Designing an antibody Fv against Burkholderia RelE

The target is RelE from Burkholderia, the toxin of a toxin-antitoxin addiction module. The site spans a strand near its N-terminus, the helices that follow and neighbouring loops.

Target sequence: MAIKSIRRKARFQKEYDGLTDELRGQVDDALRDLMSDPIPAGRRFHSLNGFKNPKIYTIDVTSNKAYKISVEIDGTCATLRRVATHREIDRAP

Starting Fv: VH: QVQLQQSGPELVRPGVSVKISCKGSGYTFSNSALHWVKQSHAESLEWIGVIFTKNGNTNYNQKFKDKATMTVDISSSTAYLELARLTSEDSAIYYCAREQIVFMSLEYWGQGTLVTVSS VL: DIVMTQTPKFLLVSAGDKVTITCKASQSIEAGITWYQQKPGQSPKLLIYYASKRNTGVPDRFTGSGYGTDFTFTISTVQAEDLAVYFCQQTLEYPLTFGGGTKVEIK

Backbone model:
């Protein structure tokens, strides 16, 4: 079931606004892939262990896997939580 | 500079199909979201759908899913909209449009393609 | 689908007047609204995104505001070249949906 709605938490928007133009473009590409059916395997979309309330997913932004987006999913609605380095997302999604 | 150049006007009979083109230049065509929008009159814009040029994946407005088919040809940097089984209600200007800075917002628009379905 | 109700449908104003156009969303779209200008014979042009942010090159007289369901677009001092149809669009979900448009004429 494809994602059809994108909501954004304030933290995501602040982090997104702080990115370079190039990184914002790569984030937008990842969001387009998030809304695809199927989500391309190279994005490594998956749920994070240990997060159930809410359940948290991540999707890769850059080809070198340096940046990720953390996401909550409810039906076809994705709420974007953060966009940050891989290490920051793993520590605090 | 980003340009979206659409094919010329079409005058067609009811019941046939038409295929409109939209050639992109001035950006990386193979990694973008191209939308199609119908304008039936000056105050009526309707979203048909979006095609992601990287992989050809689509999302259609359900209203148009049996009417419209979106495709891309990466080698020619061209997107296509095919409209099937045309009726007078399909007479409109059809735009292709591209996102750039703002997700789901349409910053660059083609010049529009007028489709007229004659009775 | 999210319905965008845009009012008024038509405005006839004098140069220098303030123009106010509203859009009401059928459900919260947060700040996910974009405003377009379509001059006669032209394609739409993006003016305002994320409710209040001006696109590059857009004059200061064009402003937007709102959050949730109620949104306002304002031309503070309308000029002759602002003769156009203005549209809002929600950017929260597919299908993308537009307001019904507001035709602004200058007498």
């Amino acid at each position: 079931m494809a994602i059809k709605s994108i909501r954004r938490k304030a933290r995501f928007q602040k982090e997104y606004d702080g990115l370079t133009d190039e990184l914002r473009g790569q984030v937008d590409d990842a969001l387009r892939d998030l809304m695809s059916d199927p989500i391309p395997a190279g994005r490594r979309f998956h749920s994070l262990n240990g997060f159930k309330n809410p359940k948290i997913y991540t999707i890769d932004v850059t080809s070198n896997k340096a940046y990720k987006i953390s996401v909550e999913i409810d039906g076809t609605c994705a709420t974007l939580r953060r966009v940050a380095t891989h290490r920051e997302i793993d520590r605090a999604p | 500079q980003v340009q979206l150049q659409q094919s010329g006007p079409e005058l067609v009979r009811p019941g046939v199909s038409v295929k409109i083109s939209c050639k992109g230049s001035g950006y990386t065509f193979s990694n973008s979201a191209l939308h199609w929008v119908k304008q039936s009159h000056a105050e009526s814009l309707e979203w048909i759908g979006v095609i992601f040029t990287k992989n050809g994946n689509t999302n259609y407005n359900q209203k148009f899913k049996d009417k419209a088919t979106m495709t891309v040809d990466i080698s020619s940097s061209t997107a296509y909209l095919e409209l099937a089984r045309l009726t007078s209600e399909d007479s409109a200007i059809y735009y292709c449009a591209r996102e750039q800075i703002v997700f789901m917002s349409l910053e660059y628009w083609g010049q529009g393609t007028l489709v007229t379905v004659s009775s | 689908d999210i319905v965008m109700t845009q009012t008024p449908k038509f405005l006839l104003v004098s140069a220098g007047d303030k123009v106010t156009i509203t859009c009401k969303a059928s459900q919260s779209i947060e700040a996910g609204i974009t405003w377009y200008q379509q001059k006669p014979g032209q394609s739409p042009k993006l003016l305002i995104y994320y409710a209040s942010k001006r696109n590059t090159g857009v004059p200061d007289r064009f402003t937007g505001s709102g959050y949730g369901t109620d949104f306002t677009f304002t031309i503070s001092t309308v000029q002759a070249e602002d003769l156009a149809v203005y549209f809002c669009q929600q950017t929260l979900e597919y299908p993308l949906t537009f307001g019904g448009g507001t035709k602004v004429e200058i007498k």

Numbering runs sequentially along each chain and follows no antibody scheme. Binder residues are labelled heavy-chain or light-chain. All structures and binding effects here come from computation, not from measurement.

The first variant makes the heavy-chain change E99G in CDR-H3, where the glutamate only grazes target Arg32. With E99G in place, the binder is predicted to bind far more loosely. No reliable pose emerges, but losing an acid near the arginine and making the loop more flexible are both plausible causes.

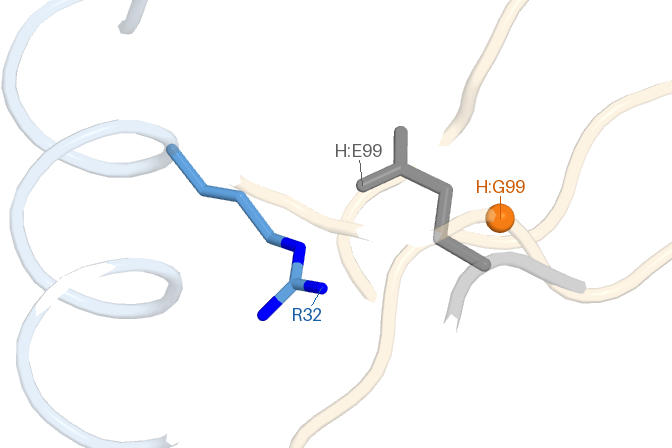
Heavy-chain E99G near target Arg32, laid onto the earlier pose, with the old side chain gray, the new one orange and target residues blue. Here and below, any dashes link polar atoms that lie close in one sampled model; some don't hold up in repeat predictions, and the text doesn't count them.

Heavy-chain I101D comes with light-chain E30V. The isoleucine brushes target Asp28, while the CDR-L1 glutamate packs against target Arg7 and forms a salt bridge with it. Together the changes greatly decrease predicted affinity. The pose is again uncertain; an acid placed near Asp28 and the loss of Arg7's charge partner could each contribute.

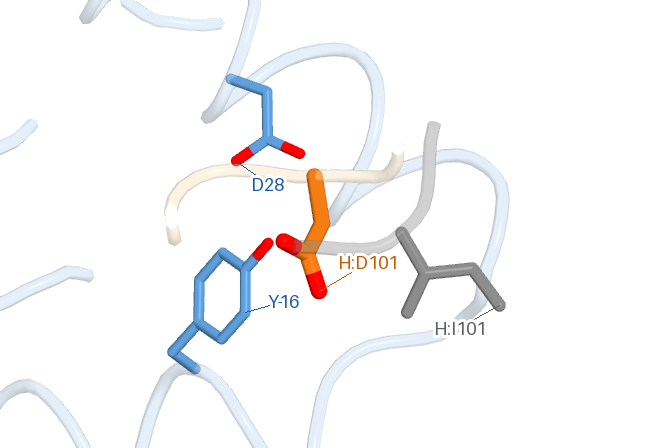
Heavy-chain I101D laid onto the earlier pose, with target Tyr16 and Asp28.

Light-chain K53R replaces a CDR-L2 lysine that forms a salt bridge with target Asp17. According to the prediction, this variant binds better than the running best, and it is carried forward. Arginine keeps the same bridge, perhaps with better geometry from its longer reach and broad charged tip.

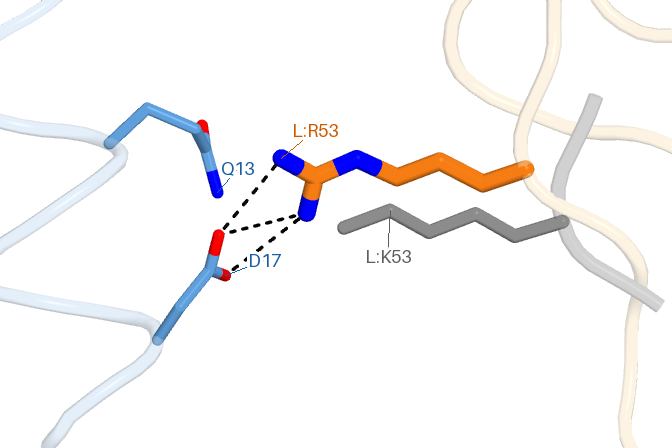
Light-chain K53R with target Gln13 and Asp17.

The next variant combines heavy-chain N31D and F52L with light-chain S28W. The asparagine lightly touches target Asp29 and Arg32, the phenylalanine rests on target Met35, and the serine skims target Arg7. With all three in place, predicted binding is far looser. The aspartate and tryptophan make backbone hydrogen bonds to Arg32 and Arg7 respectively, and the leucine lies against Arg32. Repulsion from Asp29 or the lost Met35 packing may be responsible.

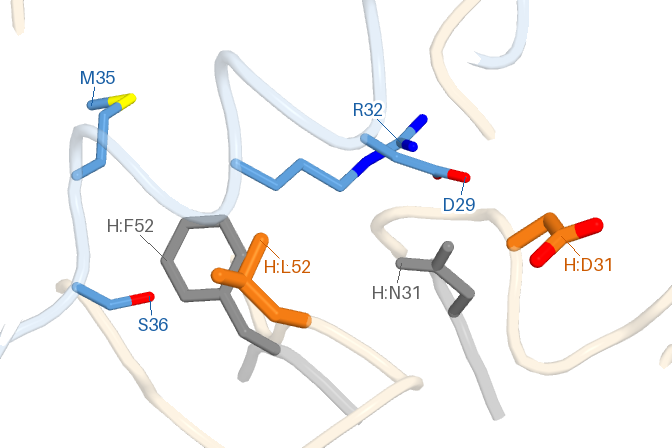
Heavy-chain N31D and F52L with target Asp29, Arg32, Met35 and Ser36.

Heavy-chain F103Y and M104L alter a phenylalanine that grazes target Arg8 and a methionine with no lasting target contact. The pair sharply decreases modelled affinity. Yet the tyrosine hydrogen-bonds to target Gln13 and Asp17 and packs against Gln13 and Tyr16, while the leucine brushes target Ile6. These contacts do not explain the drop.

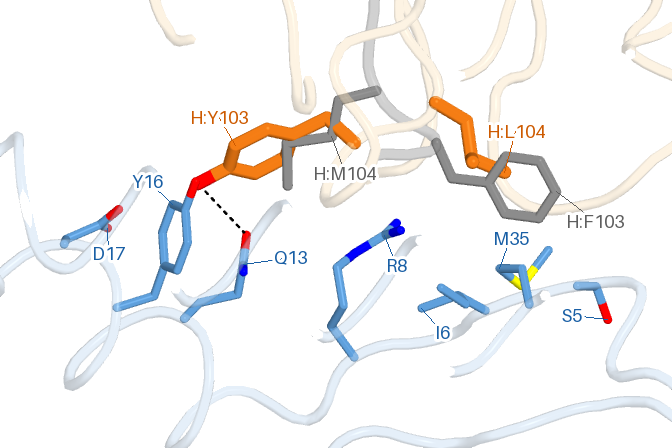
Heavy-chain F103Y and M104L with target residues including Ile6, Arg8, Gln13, Tyr16 and Asp17.

Heavy-chain N31Y is paired with light-chain Y94Q. The asparagine lightly touches target Asp29 and Arg32; the CDR-L3 tyrosine pairs backbones with target Lys4 and packs against Lys4 and Met35. According to the prediction, the variant binds far worse than the running best. The new tyrosine makes a backbone hydrogen bond to Arg32, but the glutamine keeps only the Lys4 packing, suggesting that the lost ring and backbone bond matter.

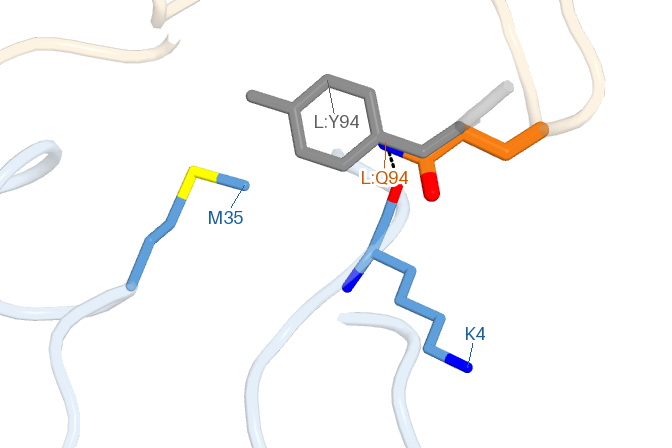
Light-chain Y94Q with target Lys4 and Met35.

Heavy-chain Q100N shortens a CDR-H3 side chain that just reaches target Asp28. With Q100N in place, the binder is expected to bind more loosely. Asparagine makes no lasting contact, though losing so faint a touch is only a weak explanation.

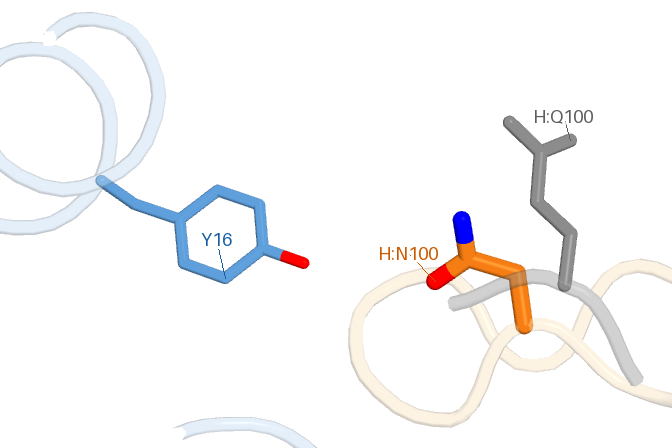
Heavy-chain Q100N with target Tyr16.

Heavy-chain S30A and F103Y come with light-chain Y94F. The serine has no stable target contact, the phenylalanine grazes target Arg8, and the tyrosine holds target Lys4 and Met35. The combination greatly decreases predicted affinity. Heavy-chain Tyr103 again engages target Gln13, Tyr16 and Asp17, and heavy-chain Glu99 gains a bridge to target Arg32. However, light-chain Phe94 lacks the backbone bond to Lys4, light-chain Glu30 releases target Arg7, and light-chain Tyr50 leaves Arg8. A weakened light-chain grip is the likely cost.

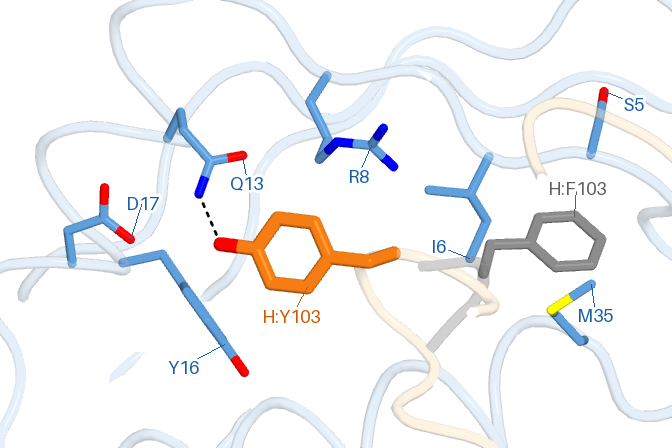
Heavy-chain F103Y with target residues including Arg8, Gln13, Tyr16 and Asp17.

Light-chain Y94F alone removes just the hydroxyl from the residue that holds target Lys4 and Met35. According to the prediction, it binds worse than the running best. Phenylalanine keeps both packing contacts and the backbone bond, and heavy-chain Phe103 gains packing on target Gln13, so the contacts leave the preference for tyrosine unexplained.

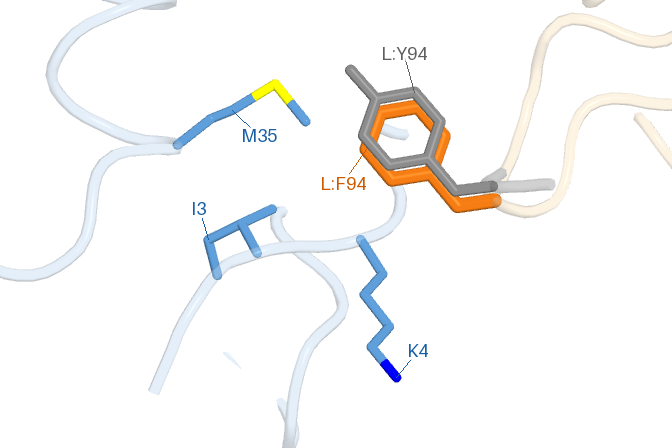
Light-chain Y94F with target Ile3, Lys4 and Met35.

Heavy-chain N57S and E99D shorten two side chains: a CDR-H2 asparagine skimming target Ser36 and Asp37, and the glutamate grazing target Arg32. With both in place, the binder is predicted to bind more tightly, and this becomes the running best. The serine packs against Ser36 and hydrogen-bonds to the Asp37 backbone. The aspartate forms a salt bridge and a backbone hydrogen bond with Arg32. Shorter side chains seem to fit here, though their separate shares are unknown.

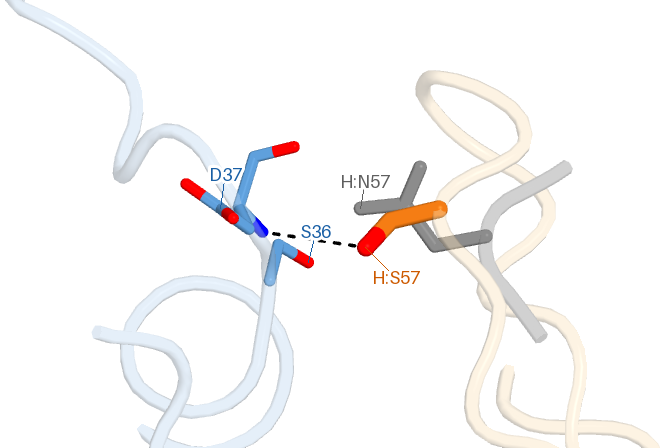
Heavy-chain N57S with target Ser36 and Asp37.

Heavy-chain S57N comes with light-chain R53L and L92D. The serine contacts target Ser36 and Asp37, and the arginine bridges to target Asp17. The CDR-L3 leucine makes backbone bonds with target Ser5 and Ile6 and packs against target Arg7. These changes sharply decrease computed affinity. The aspartate gains a salt bridge to Arg7, but this apparently cannot offset losing the Asp17 bridge, the Ile6 bond and the packing on Ser36 and Arg7.

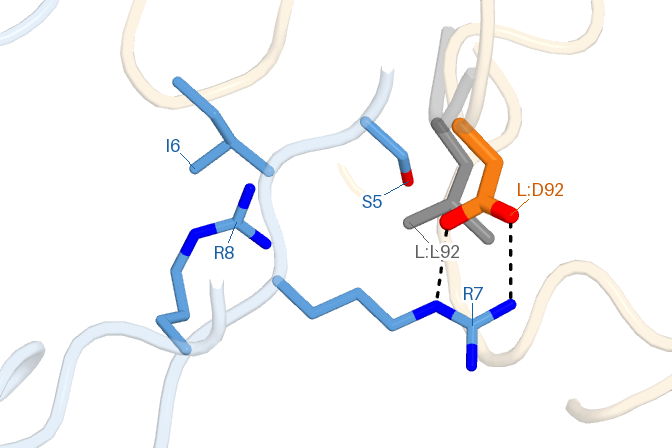
Light-chain L92D with target Ser5, Ile6, Arg7 and Arg8.

Heavy-chain T53A and F103Y are combined with light-chain Y50D. The threonine has no lasting target contact, the phenylalanine rests on target Gln13, and the CDR-L2 tyrosine lies against target Arg8. According to the prediction, the variant binds better than the running best, and all three changes are kept. Light-chain Asp50 forms a salt bridge with Arg8, while heavy-chain Tyr103 packs against Arg8 and hydrogen-bonds to Gln13. Heavy-chain Asn31 gains bonds to target Asp29 and Arg32, although light-chain Leu92 loses its bond to target Ile6. Since earlier F103Y variants fare poorly, the new tyrosine may need the room left at light-chain position 50.

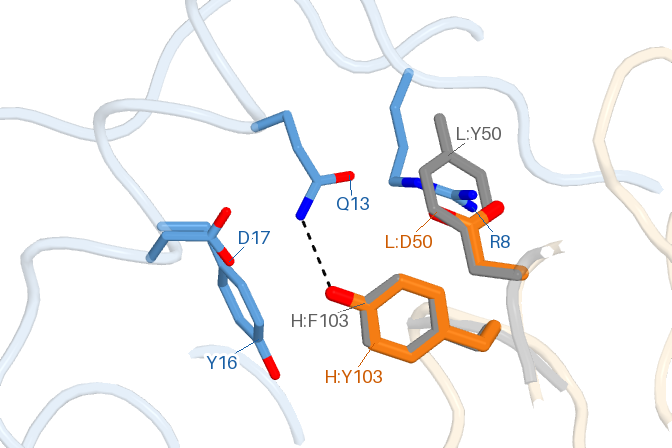
Heavy-chain F103Y and light-chain Y50D with target Arg8, Gln13, Tyr16 and Asp17.

Heavy-chain V102F and Y103N alter neighbours in CDR-H3. The valine makes a backbone bond to target Arg8 and packs against Arg8, Tyr16 and Leu31; the tyrosine engages Arg8 and target Gln13. With both changes in place, predicted binding is far looser. The phenylalanine loses Leu31, perhaps being too bulky to settle there, and the asparagine only brushes Arg8.

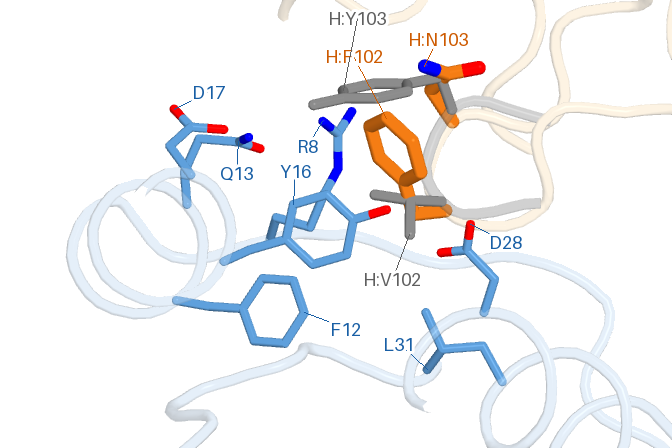
Heavy-chain V102F and Y103N with target residues including Arg8, Gln13, Tyr16 and Leu31.

Light-chain D50S, L92T and Y94F replace the aspartate bridging to target Arg8, the leucine bonded through the backbone to target Ser5, and the tyrosine on target Lys4 and Met35. The set greatly decreases predicted affinity. The threonine adds contacts with target Ile6 and Arg7, and the phenylalanine keeps the tyrosine's, but the serine hardly reaches Arg8. The lost salt bridge probably compounds the known cost of Y94F.

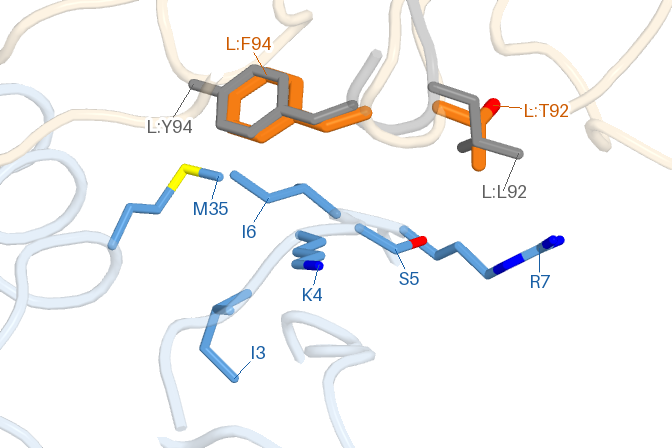
Light-chain Y94F and L92T with target residues including Lys4, Ser5, Ile6, Arg7 and Met35.

Light-chain L92F enlarges the residue bonded to target Ser5. According to the prediction, it binds about as well as the running best, which stays. The ring packs against target Arg7, but the Ser5 bond goes, as does heavy-chain Val102's packing on target Arg8. Gains and losses may cancel.

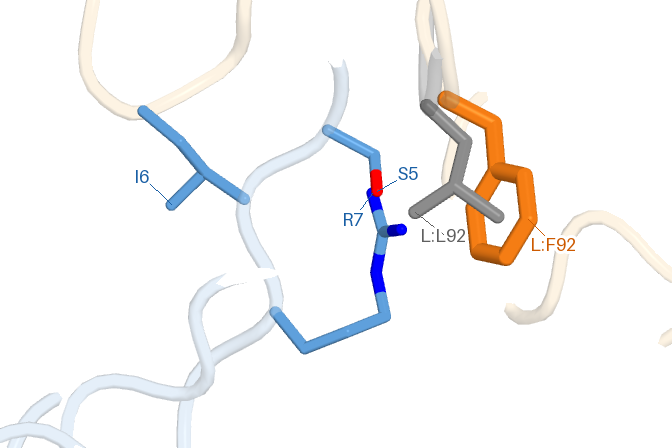
Light-chain L92F with target Ser5, Ile6 and Arg7.

Heavy-chain K54R replaces a CDR-H2 lysine that packs against and bridges to target Asp33, near the like-charged target Arg43. With K54R in place, the binder is expected to bind much as before, and the change is not kept. Arginine adds packing on target Pro40, but the attraction and repulsion both remain, which may explain the similar result.

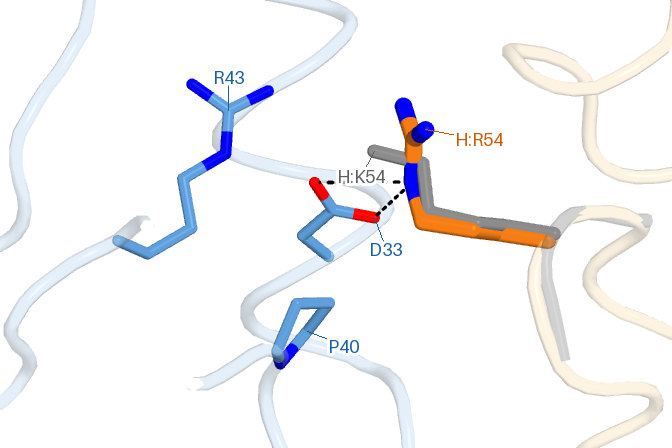
Heavy-chain K54R with target Asp33, Pro40 and Arg43.

The best design overall carries heavy-chain T53A, N57S, E99D and F103Y with light-chain Y50D and K53R. It is predicted to bind far better than the start, with a confidently modelled interface.

Final Fv: VH: QVQLQQSGPELVRPGVSVKISCKGSGYTFSNSALHWVKQSHAESLEWIGVIFAKNGSTNYNQKFKDKATMTVDISSSTAYLELARLTSEDSAIYYCARDQIVYMSLEYWGQGTLVTVSS VL: DIVMTQTPKFLLVSAGDKVTITCKASQSIEAGITWYQQKPGQSPKLLIYDASRRNTGVPDRFTGSGYGTDFTFTISTVQAEDLAVYFCQQTLEYPLTFGGGTKVEIK

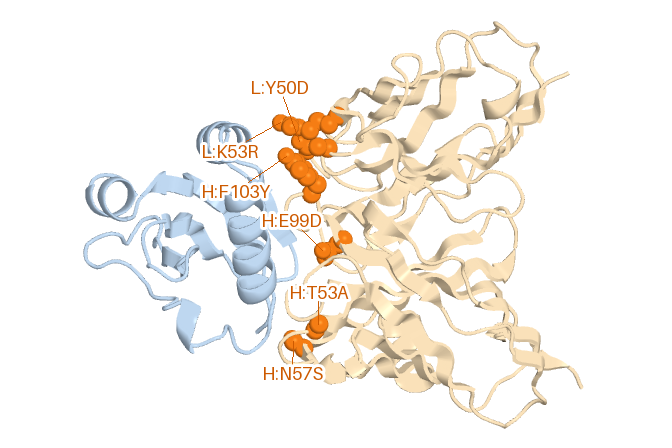
The final complex, with the target pale blue, the binder pale orange and side chains differing from the start as orange spheres.

For this target, the predictions favor complementary charges around a nonpolar patch. Acids at light-chain 30, light-chain 50 and heavy-chain 99 meet target Arg7, Arg8 and Arg32. Light-chain Arg53 meets target Asp17, and lysine or arginine at heavy-chain 54 meets target Asp33. Heavy-chain Ile101, Val102 and Phe52 cover the patch around target Tyr16, Leu31 and Met35. Tyrosine is favored at light-chain 94, over target Lys4 and Met35, and at heavy-chain 103 in the company of light-chain Asp50. Heavy-chain Asn31 and Ser57 supply compact hydrogen-bonding groups, and light-chain 92 accepts leucine or phenylalanine.

The predictions argue against glycine at heavy-chain 99, shortening heavy-chain Gln100 and replacing light-chain Tyr94. Less certainly, because those changes come in groups, they disfavor breaking the salt bridges, placing acids near target Asp28 or Asp29, and adding bulk at heavy-chain 102.